# Nanobody substitutions against a DUF4440 domain-containing protein

The target is a bacterial DUF4440 domain-containing protein.

Target sequence: MFFTKNKKNVRTFFLITLFATGMLINATAQNHNSEMEAQIKKVILDAEKAAAERNTEALEQLLHQDYRVIANRFKGSTGTTIMSREMYLDLMEAGKIGGTPYATDFKNILVHDHTATVELLWKANGKAAMHKFLALVQDENNQWKIISDVPVVL

Starting nanobody, numbered sequentially along the chain: QVQLQESGGGLVQPGGSLRLSCAASGRTISDASGSWFRQAPGKEREFVAVAHAEGGLTFYADSVQGRFTVSRDDAKNTVYLQMNSLKPEDTAVYYCAIKVKGPSGRYERYWGQGTQVTVSA

The predicted pose of the binder on its target:
């Protein structure tokens, strides 16, 4: 009877220790993801500010070198257009895109390792204007860069 | 190591035409965007036109749309700006700019020295 009590107490302590260790590991992982989410939000908000100002120099620092806009059936078209980073920047500098300050509503941020996906909503003039799906990656210097933009005009 | 030399500026009457040239050396520019900017006295430098590297696409500032034509000759490593129907407000120093991919994989912009365009009655 006493030996059985001691075994139960050891098993109970072991299970409690494993649970507490698991909670500490999860809390550390959650803090790391929260830090990465804050960095990702900052990159996106900085890019939106740069685009609103048509500050292509600032925007270049936030976009991955292989950045693409993927416009599928955009504004009633029937096809898919992939806009290169350099085309996007040239159009912005020419005043053909950008220049609108948006209010951003982050819907979802999923971070895994050095990759993230973001769902957000842009509001302009008090109404929803665009739903966007972004992908971000960390570069070789561990800096988050926007690598794709899939806009849906509302 | 990219060097840009503008030429073709000068004095012209309103309604006249000029053609600017930007000869690049030190690197082939066929994979780069070639653009023109201008700076009037007391003003910030402003965008004029770009000949984008992809698909032969061109874009213009609203103030010059329909009057100016940007083009490129990749065999001559040169970007051009044909300026028609010139107005006094087109008076500026015109700069050529080329964006090329640097060692870090990021694009870097290089500028020419500028050429003066003066439109005066």
């Amino acid at each position: 009877m006493f030996f059985t009590k001691n075994k139960k107490n050891v098993r109970t302590f072991f299970l409690i220790t494993l649970f507490a260790t698991g909670m500490l590991i999860n809390a550390t992982a959650q803090n790391h993801n929260s830090e990465m989410e804050a960095q990702i939000k900052k990159v996106i908000l900085d890019a939106e500010k740069a685009a609103a100002e048509r500050n292509t120099e600032a925007l270049e620092q936030l976009l991955h070198q292989d950045y693409r806009v993927i416009a599928n059936r955009f504004k009633g078209s029937t096809g898919t257009t992939i806009m290169s980073r350099e085309m996007y920047l040239d159009l912005m500098e020419a005043g053909k895109i950008g220049g609108t300050p948006y209010a951003t509503d982050f819907k979802n941020i999923l971070v895994h390792d050095h990759t993230a996906t973001v769902e957000l909503l842009w509001k302009a003039n008090g109404k929803a204007a665009m739903h966007k799906f972004l992908a971000l990656v960390q570069d070789e210097n561990n800096q988050w860069k926007i690598i794709s933009d899939v806009p849906v005009v509302l | 190591q990219v060097q840009l030399q503008e030429s073709g500026g000068g004095l012209v009457q309103p309604g006249g035409s000029l053609r600017l040239s930007c000869a690049a050396s030190g690197r082939t520019i066929s994979d780069a965007s070639g653009s023109w900017f201008r700076q009037a006295p007391g003003k910030e430098r402003e965008f004029v036109a770009v000949a984008h590297a992809e698909g032969g696409l061109t874009f213009y500032a609203d103030s010059v749309q329909g009057r100016f034509t940007v083009s490129r000759d990749d065999a001559k490593n040169t970007v051009y700006l044909q300026m028609n129907s010139l107005k006094p407000e087109d008076t500026a120093v015109y700069y050529c700019a080329i964006k090329v991919k640097g060692p870090s994989g990021r694009y870097e912009r290089y500028w020419g020295q500028g050429t003066q365009v003066t439109v005066s009655a």

All structures and outcomes here were computed rather than measured, with each effect inferred by comparing predicted interfaces.

## The CDR loops around target Glu86, Met87 and Asp90

The first mutant changed CDR3 Lys101 to Thr and Arg106 to Glu, and predicted affinity was essentially unchanged. Position 101 made no consistent contact either way, while 106 went from grazing target Gln61 to grazing Glu60. Such peripheral placement probably explains the tolerance. The starting design remained the reference.

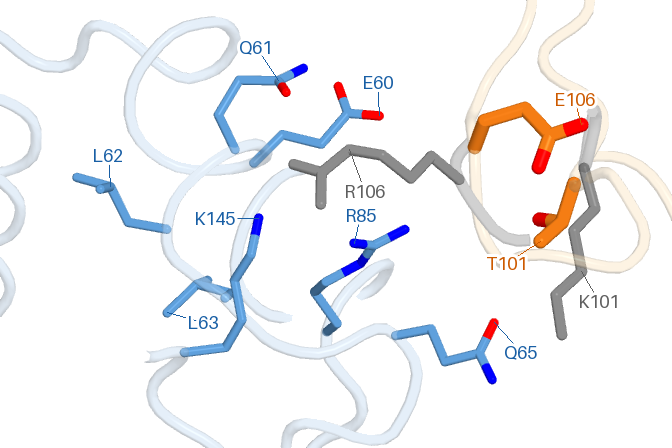
Arg106 to Glu and Lys101 to Thr near target Glu60 and Gln61, with old side chains gray, new ones orange and target residues blue. Dashes in these pictures mark polar contacts in a single prediction; the text goes by what most predictions agree on, which may be fewer bonds.

Changing Leu57 to Asp, Phe59 to Lys, Ser104 to Leu and Arg106 to Tyr was predicted to weaken binding sharply. The mutant could not be placed reliably. In CDR2, Leu57 had rested against target Met87, and Phe59 against Met87 and Leu91. Putting charges on this hydrophobic patch was a plausible cause, since burying a charge strips away its water.

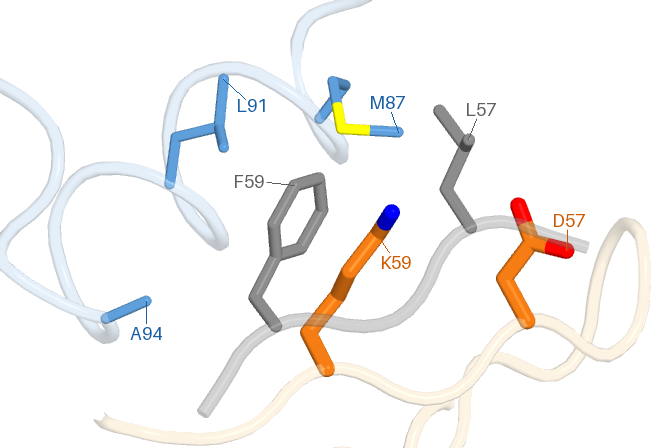
Phe59 to Lys and Leu57 to Asp beside target Met87, Leu91 and Ala94.

His52 to Arg with Val100 to Ala was predicted to boost binding, and this mutant became the reference. In CDR2, Arg52 kept the contact with target Met87, gave up Glu86, and replaced a hydrogen bond to Asp90 with a salt bridge. That charge pairing may have helped, though an indirect effect of Ala100, which lay off the interface, could not be excluded.

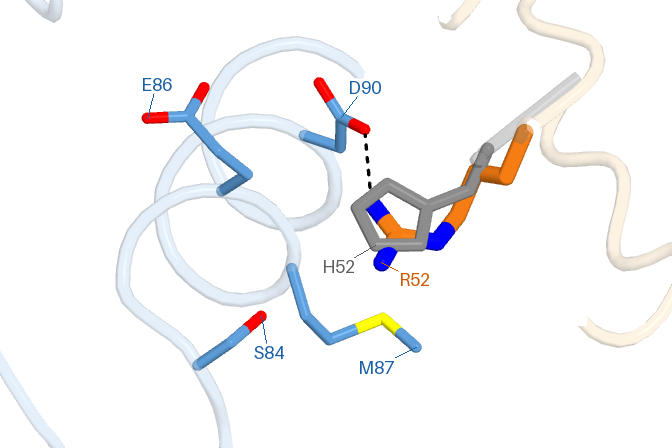
His52 to Arg among target Glu86, Met87 and Asp90.

A mutant carrying Ser33 to Arg and Tyr107 to Asn ranked lower. In CDR1, Ser33 had only brushed target Asp90, whereas Arg33 formed a salt bridge with Glu86. In CDR3, Asn107 kept the tyrosine's contact with Glu86 and added a hydrogen bond. However, binder Lys99 lost its bridge to Asp90 and gained one to Glu60, perhaps a poor trade.

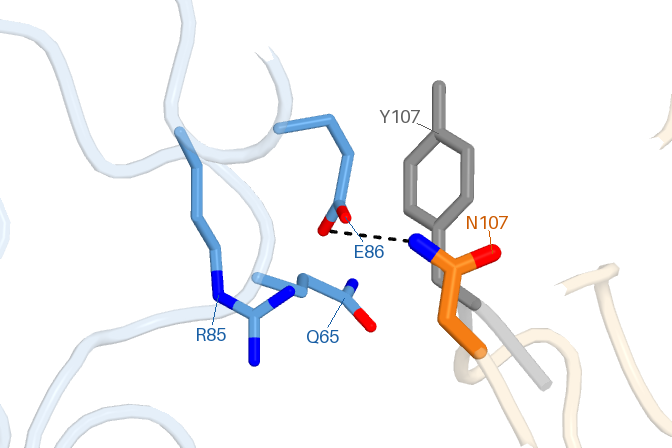
Tyr107 to Asn near target Gln65, Arg85 and Glu86.

Phe59 to His with Tyr107 to Phe was expected to give a much weaker binder. No dependable binding mode emerged. The smaller, more polar histidine may have covered target Met87 and Leu91 poorly, although the ring lying against Glu86 had also lost its hydroxyl.

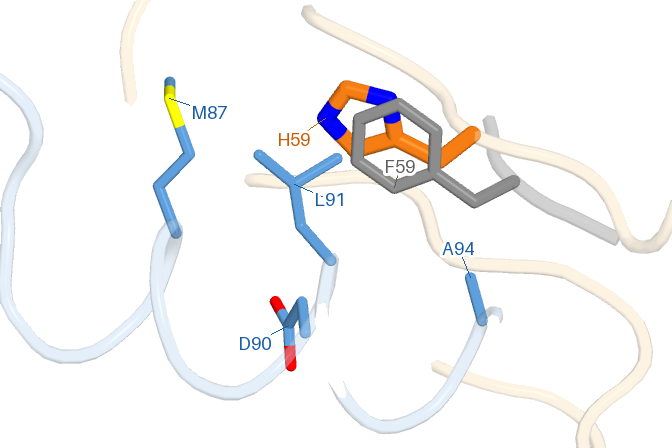
Phe59 to His near target Met87, Asp90, Leu91 and Ala94.

With Arg52 to Lys and Gly105 to Glu, predicted affinity decreased. Lys52 preserved the contact with target Met87 and the bridge to Asp90, and position 105 still only skimmed Gln65. The contacts did not explain the decline.

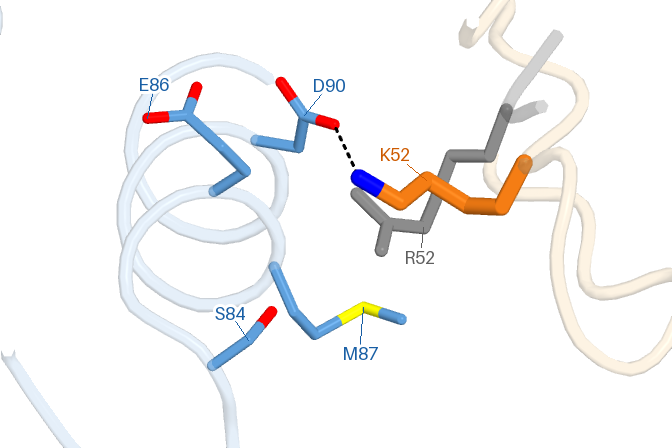
Arg52 to Lys among target Glu86, Met87 and Asp90.

Substituting Tyr107 to Trp and Arg109 to Gln was predicted to diminish binding. Trp107 lay against target Glu86 as tyrosine had, but neutral Gln109 lost the arginine's salt bridge to Glu93. Binder Lys99 again traded Asp90 for Glu60. The lost charge pairs were the likeliest cost.

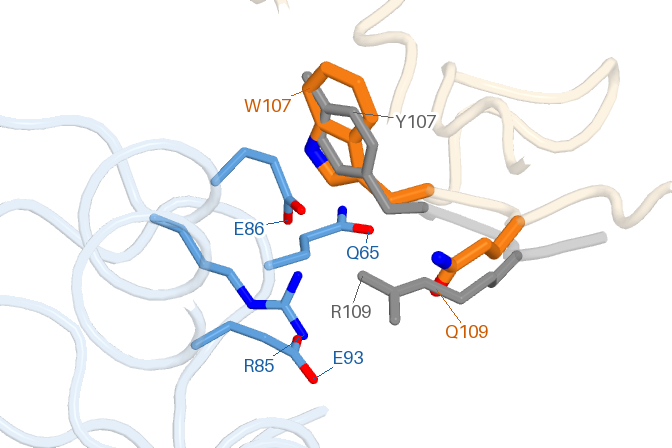
Tyr107 to Trp and Arg109 to Gln near target Glu86 and Glu93.

The combination of Arg52 to His, Leu57 to Ala, Ala100 to Val and Gly102 to Ile ranked far lower. His52 regained its original contacts, positions 100 and 102 stayed off the target, and Ala57, like the leucine, only grazed Met87. Binder Phe47 lost contact with target Glu93, and Lys99 its bridge to Glu86. Because the reversions merely restored the starting residues, Ala57 or Ile102 probably contributed to the drop.

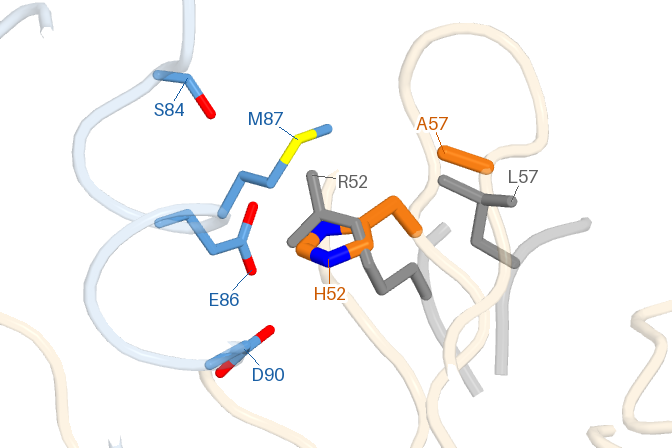
Arg52 to His and Leu57 to Ala near target Glu86, Met87 and Asp90.

## Binder position 99 and the surrounding interface

Ala53 to Pro with Lys99 to Arg was predicted to strengthen binding, and the mutant became the reference. Lys99 had bridged to target Glu86 and Asp90. Arg99 also reached Glu60 and Glu93, hydrogen-bonded to the Glu86 backbone and touched Leu89, though it approached the positive Arg85. Its broad guanidinium group plausibly suited this acidic cluster, while Pro53, without touching the target, may have stiffened CDR2. The gain came despite framework Tyr60 and Asp62 losing their bonds to target Lys96.

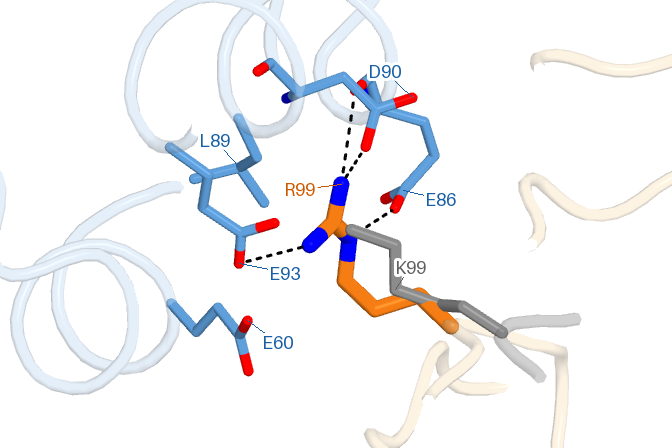
Lys99 to Arg among target Glu60, Glu86, Leu89, Asp90 and Glu93.

Phe59 to Tyr with Arg109 to Lys left predicted affinity about level, so the reference stood. Tyr59 retained contact with target Leu91 and Lys96 but not Met87 or Ala94, and Lys109 kept the bridge to Glu93. Binder Arg99 lost its bonds to Glu86 but also moved clear of Arg85. Preserving the ring and the charge apparently sufficed.

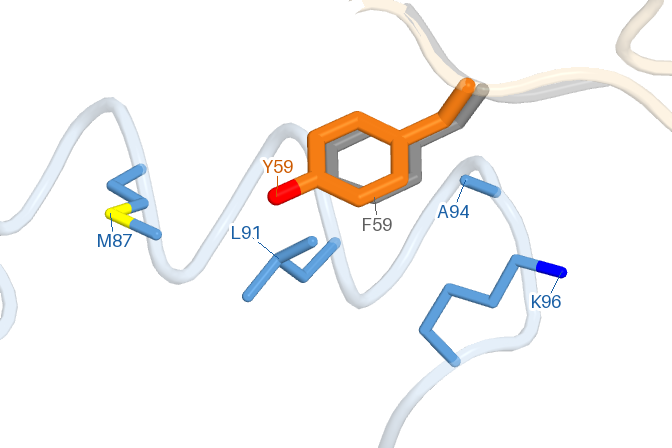
Phe59 to Tyr near target Met87, Leu91, Ala94 and Lys96.

Predicted affinity decreased steeply with Arg99 to Ser and Tyr107 to Glu. The binder's placement became uncertain. Serine could not supply the arginine's salt bridges, and glutamate brought negative charge to where tyrosine had met target Glu86. Either could have spoiled the match with this acidic surface.

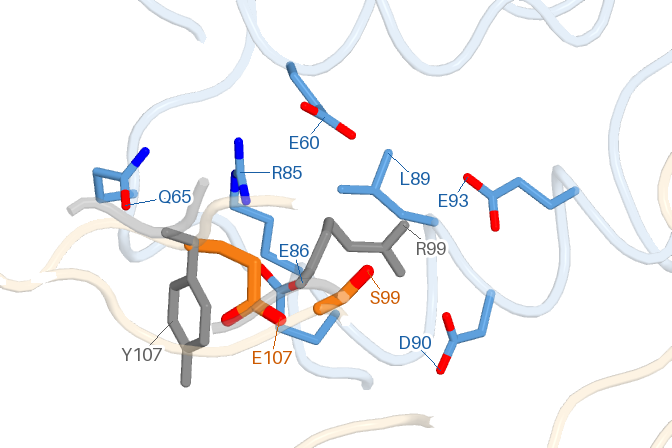
Arg99 to Ser and Tyr107 to Glu, overlaid on the reference pose near target Glu60, Glu86, Asp90 and Glu93.

A mutant with Ser35 to Ile, Arg52 to Ala, Phe59 to Tyr and Tyr107 to Asp ranked much lower. It too lacked a trustworthy predicted complex. Tyr59 had been tolerated before, so suspicion fell on the others. Ala52 could not bond to target Asp90, Asp107 risked repelling Glu86, and Ile35 added bulk near Glu93.

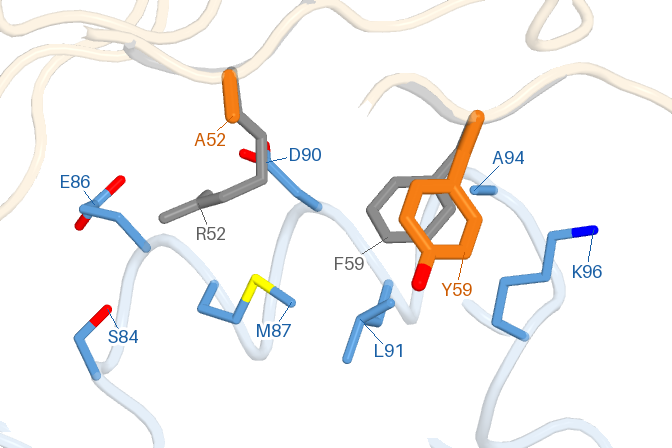
Phe59 to Tyr and Arg52 to Ala, overlaid on the reference pose near target Met87, Asp90 and Leu91.

Ser35 to Phe, Arg52 to Tyr, Arg99 to Lys and Tyr107 to Phe together were expected to make a weaker binder. Phe35 pressed against target Asp90, Tyr52 replaced the salt bridge to that residue with a hydrogen bond, and Lys99 bridged only to Asp90 and Glu93. Phe107 stayed on Glu86 but lost a backbone hydrogen bond to Gln65. The nanobody shifted, perhaps pushed by the added bulk, and its Phe59 slid from target Met87 to Thr81 and Met83.

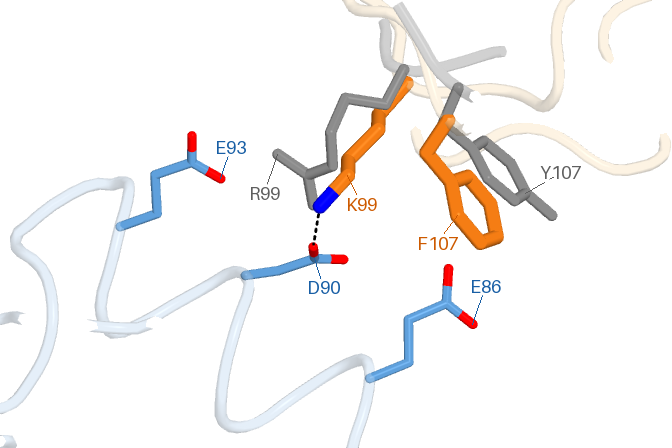
Arg99 to Lys and Tyr107 to Phe near target Glu86, Asp90 and Glu93, with the reference overlaid on the new pose.

## CDR2 and CDR3 toward target Glu60, Ser84 and Arg85

With Arg52 to His, Arg99 to Lys, Gly102 to Leu and Tyr107 to Leu, predicted affinity increased, and this mutant became the reference. His52 again touched target Glu86 and Met87 and hydrogen-bonded to Asp90, while Lys99 bridged to Asp90 alone. Leu107 left Gln65 and Glu86 to nestle against Glu60 and Arg85, with a backbone hydrogen bond to Glu60. Leu102 made no lasting contact. Binder Leu57 regained target Met87, and the framework regained its bonds to Lys96. Neither arginine was therefore indispensable, and a better overall fit may have outweighed the lost salt bridges.

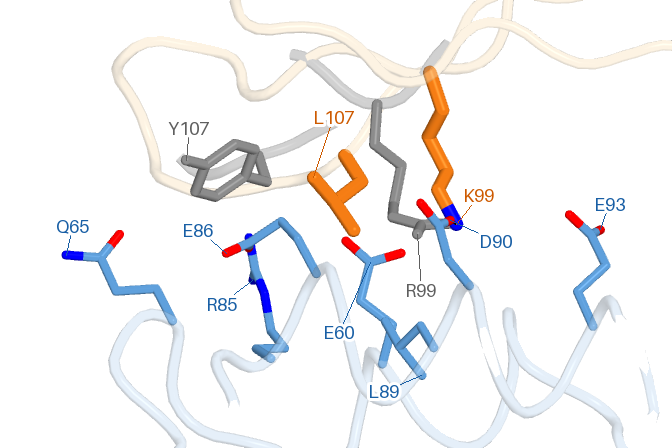
Arg99 to Lys and Tyr107 to Leu near target Glu60, Arg85, Glu86 and Asp90.

Glu54 to Ile, Gly55 to Arg, Leu57 to Ala and Arg109 to Phe were together predicted to diminish binding greatly. Ile54 lost the glutamate's hydrogen bond to target Ser84, Arg55 found no partner, and Ala57 scarcely reached Met87. Phe109 exchanged the bridge to Glu93 for contact with target Thr56, Glu57 and Glu60. Binder Ser35 and Lys99 picked up Glu93, apparently without compensating.

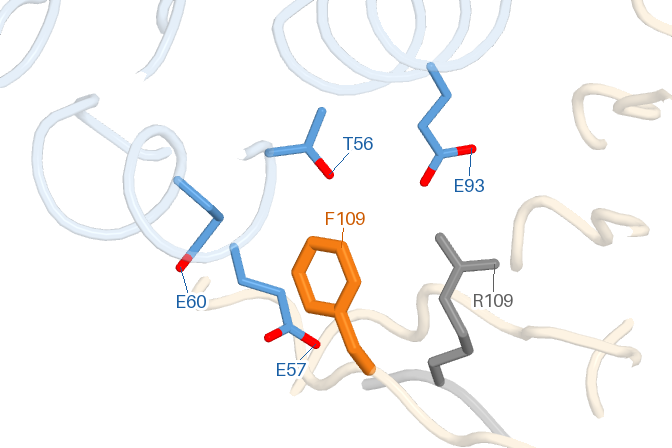
Arg109 to Phe near target Thr56, Glu57, Glu60 and Glu93.

A mutant combining Val50 to Tyr, His52 to Met, Glu54 to Asn and Leu107 to Arg ranked far lower. No convincing complex was predicted, leaving the cause open. Tyr50 may have crowded target Asp90, Met52 could not donate the histidine's hydrogen bond, Asn54 altered the partner of Ser84, and Arg107 risked repelling Arg85.

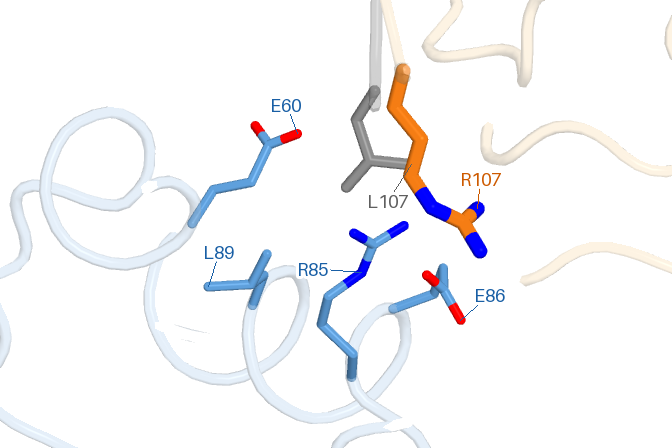
Leu107 to Arg, overlaid on the reference pose near target Glu60, Arg85 and Glu86.

## The interface as a whole

The best design was the mutant that introduced Leu102 and Leu107. It ranked far higher than the start and had a confidently predicted interface. Its net substitutions were Ala53 to Pro, Val100 to Ala, Gly102 to Leu and Tyr107 to Leu, and only Leu107 among them contacted the target consistently.

Final sequence: QVQLQESGGGLVQPGGSLRLSCAASGRTISDASGSWFRQAPGKEREFVAVAHPEGGLTFYADSVQGRFTVSRDDAKNTVYLQMNSLKPEDTAVYYCAIKAKLPSGRLERYWGQGTQVTVSA

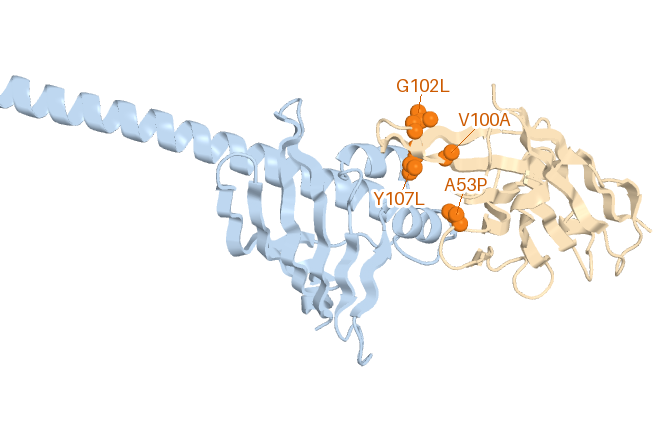
The whole final complex, with the target pale blue, the binder pale orange and side chains that differ from the start as orange spheres.

Since substitutions always came in groups, the lessons are inferences. The predictions favor hydrophobic cover for target Met87 and Leu91, from binder Leu57 and from Phe, or possibly Tyr, at 59. Framework Phe37 and Phe47 extended that cover to target Glu93, with Phe47 also on Ala94, while Tyr60 and Asp62 bonded to Lys96.

For target Asp90, they favor Lys or Arg at binder position 99, His or Arg at 52 and a small hydrogen-bonding Ser at 33. Target Glu93 appeared to want Arg or Lys at 109. Leucine at 107 suited the surface formed by target Glu60 and Arg85, and binder Glu54 supplied a hydrogen bond to Ser84.

The predictions discourage charged or shortened side chains at binder positions 57 and 59, loss of positive charge at 99 or 109, charged residues at 107, and added bulk at 35 or 50.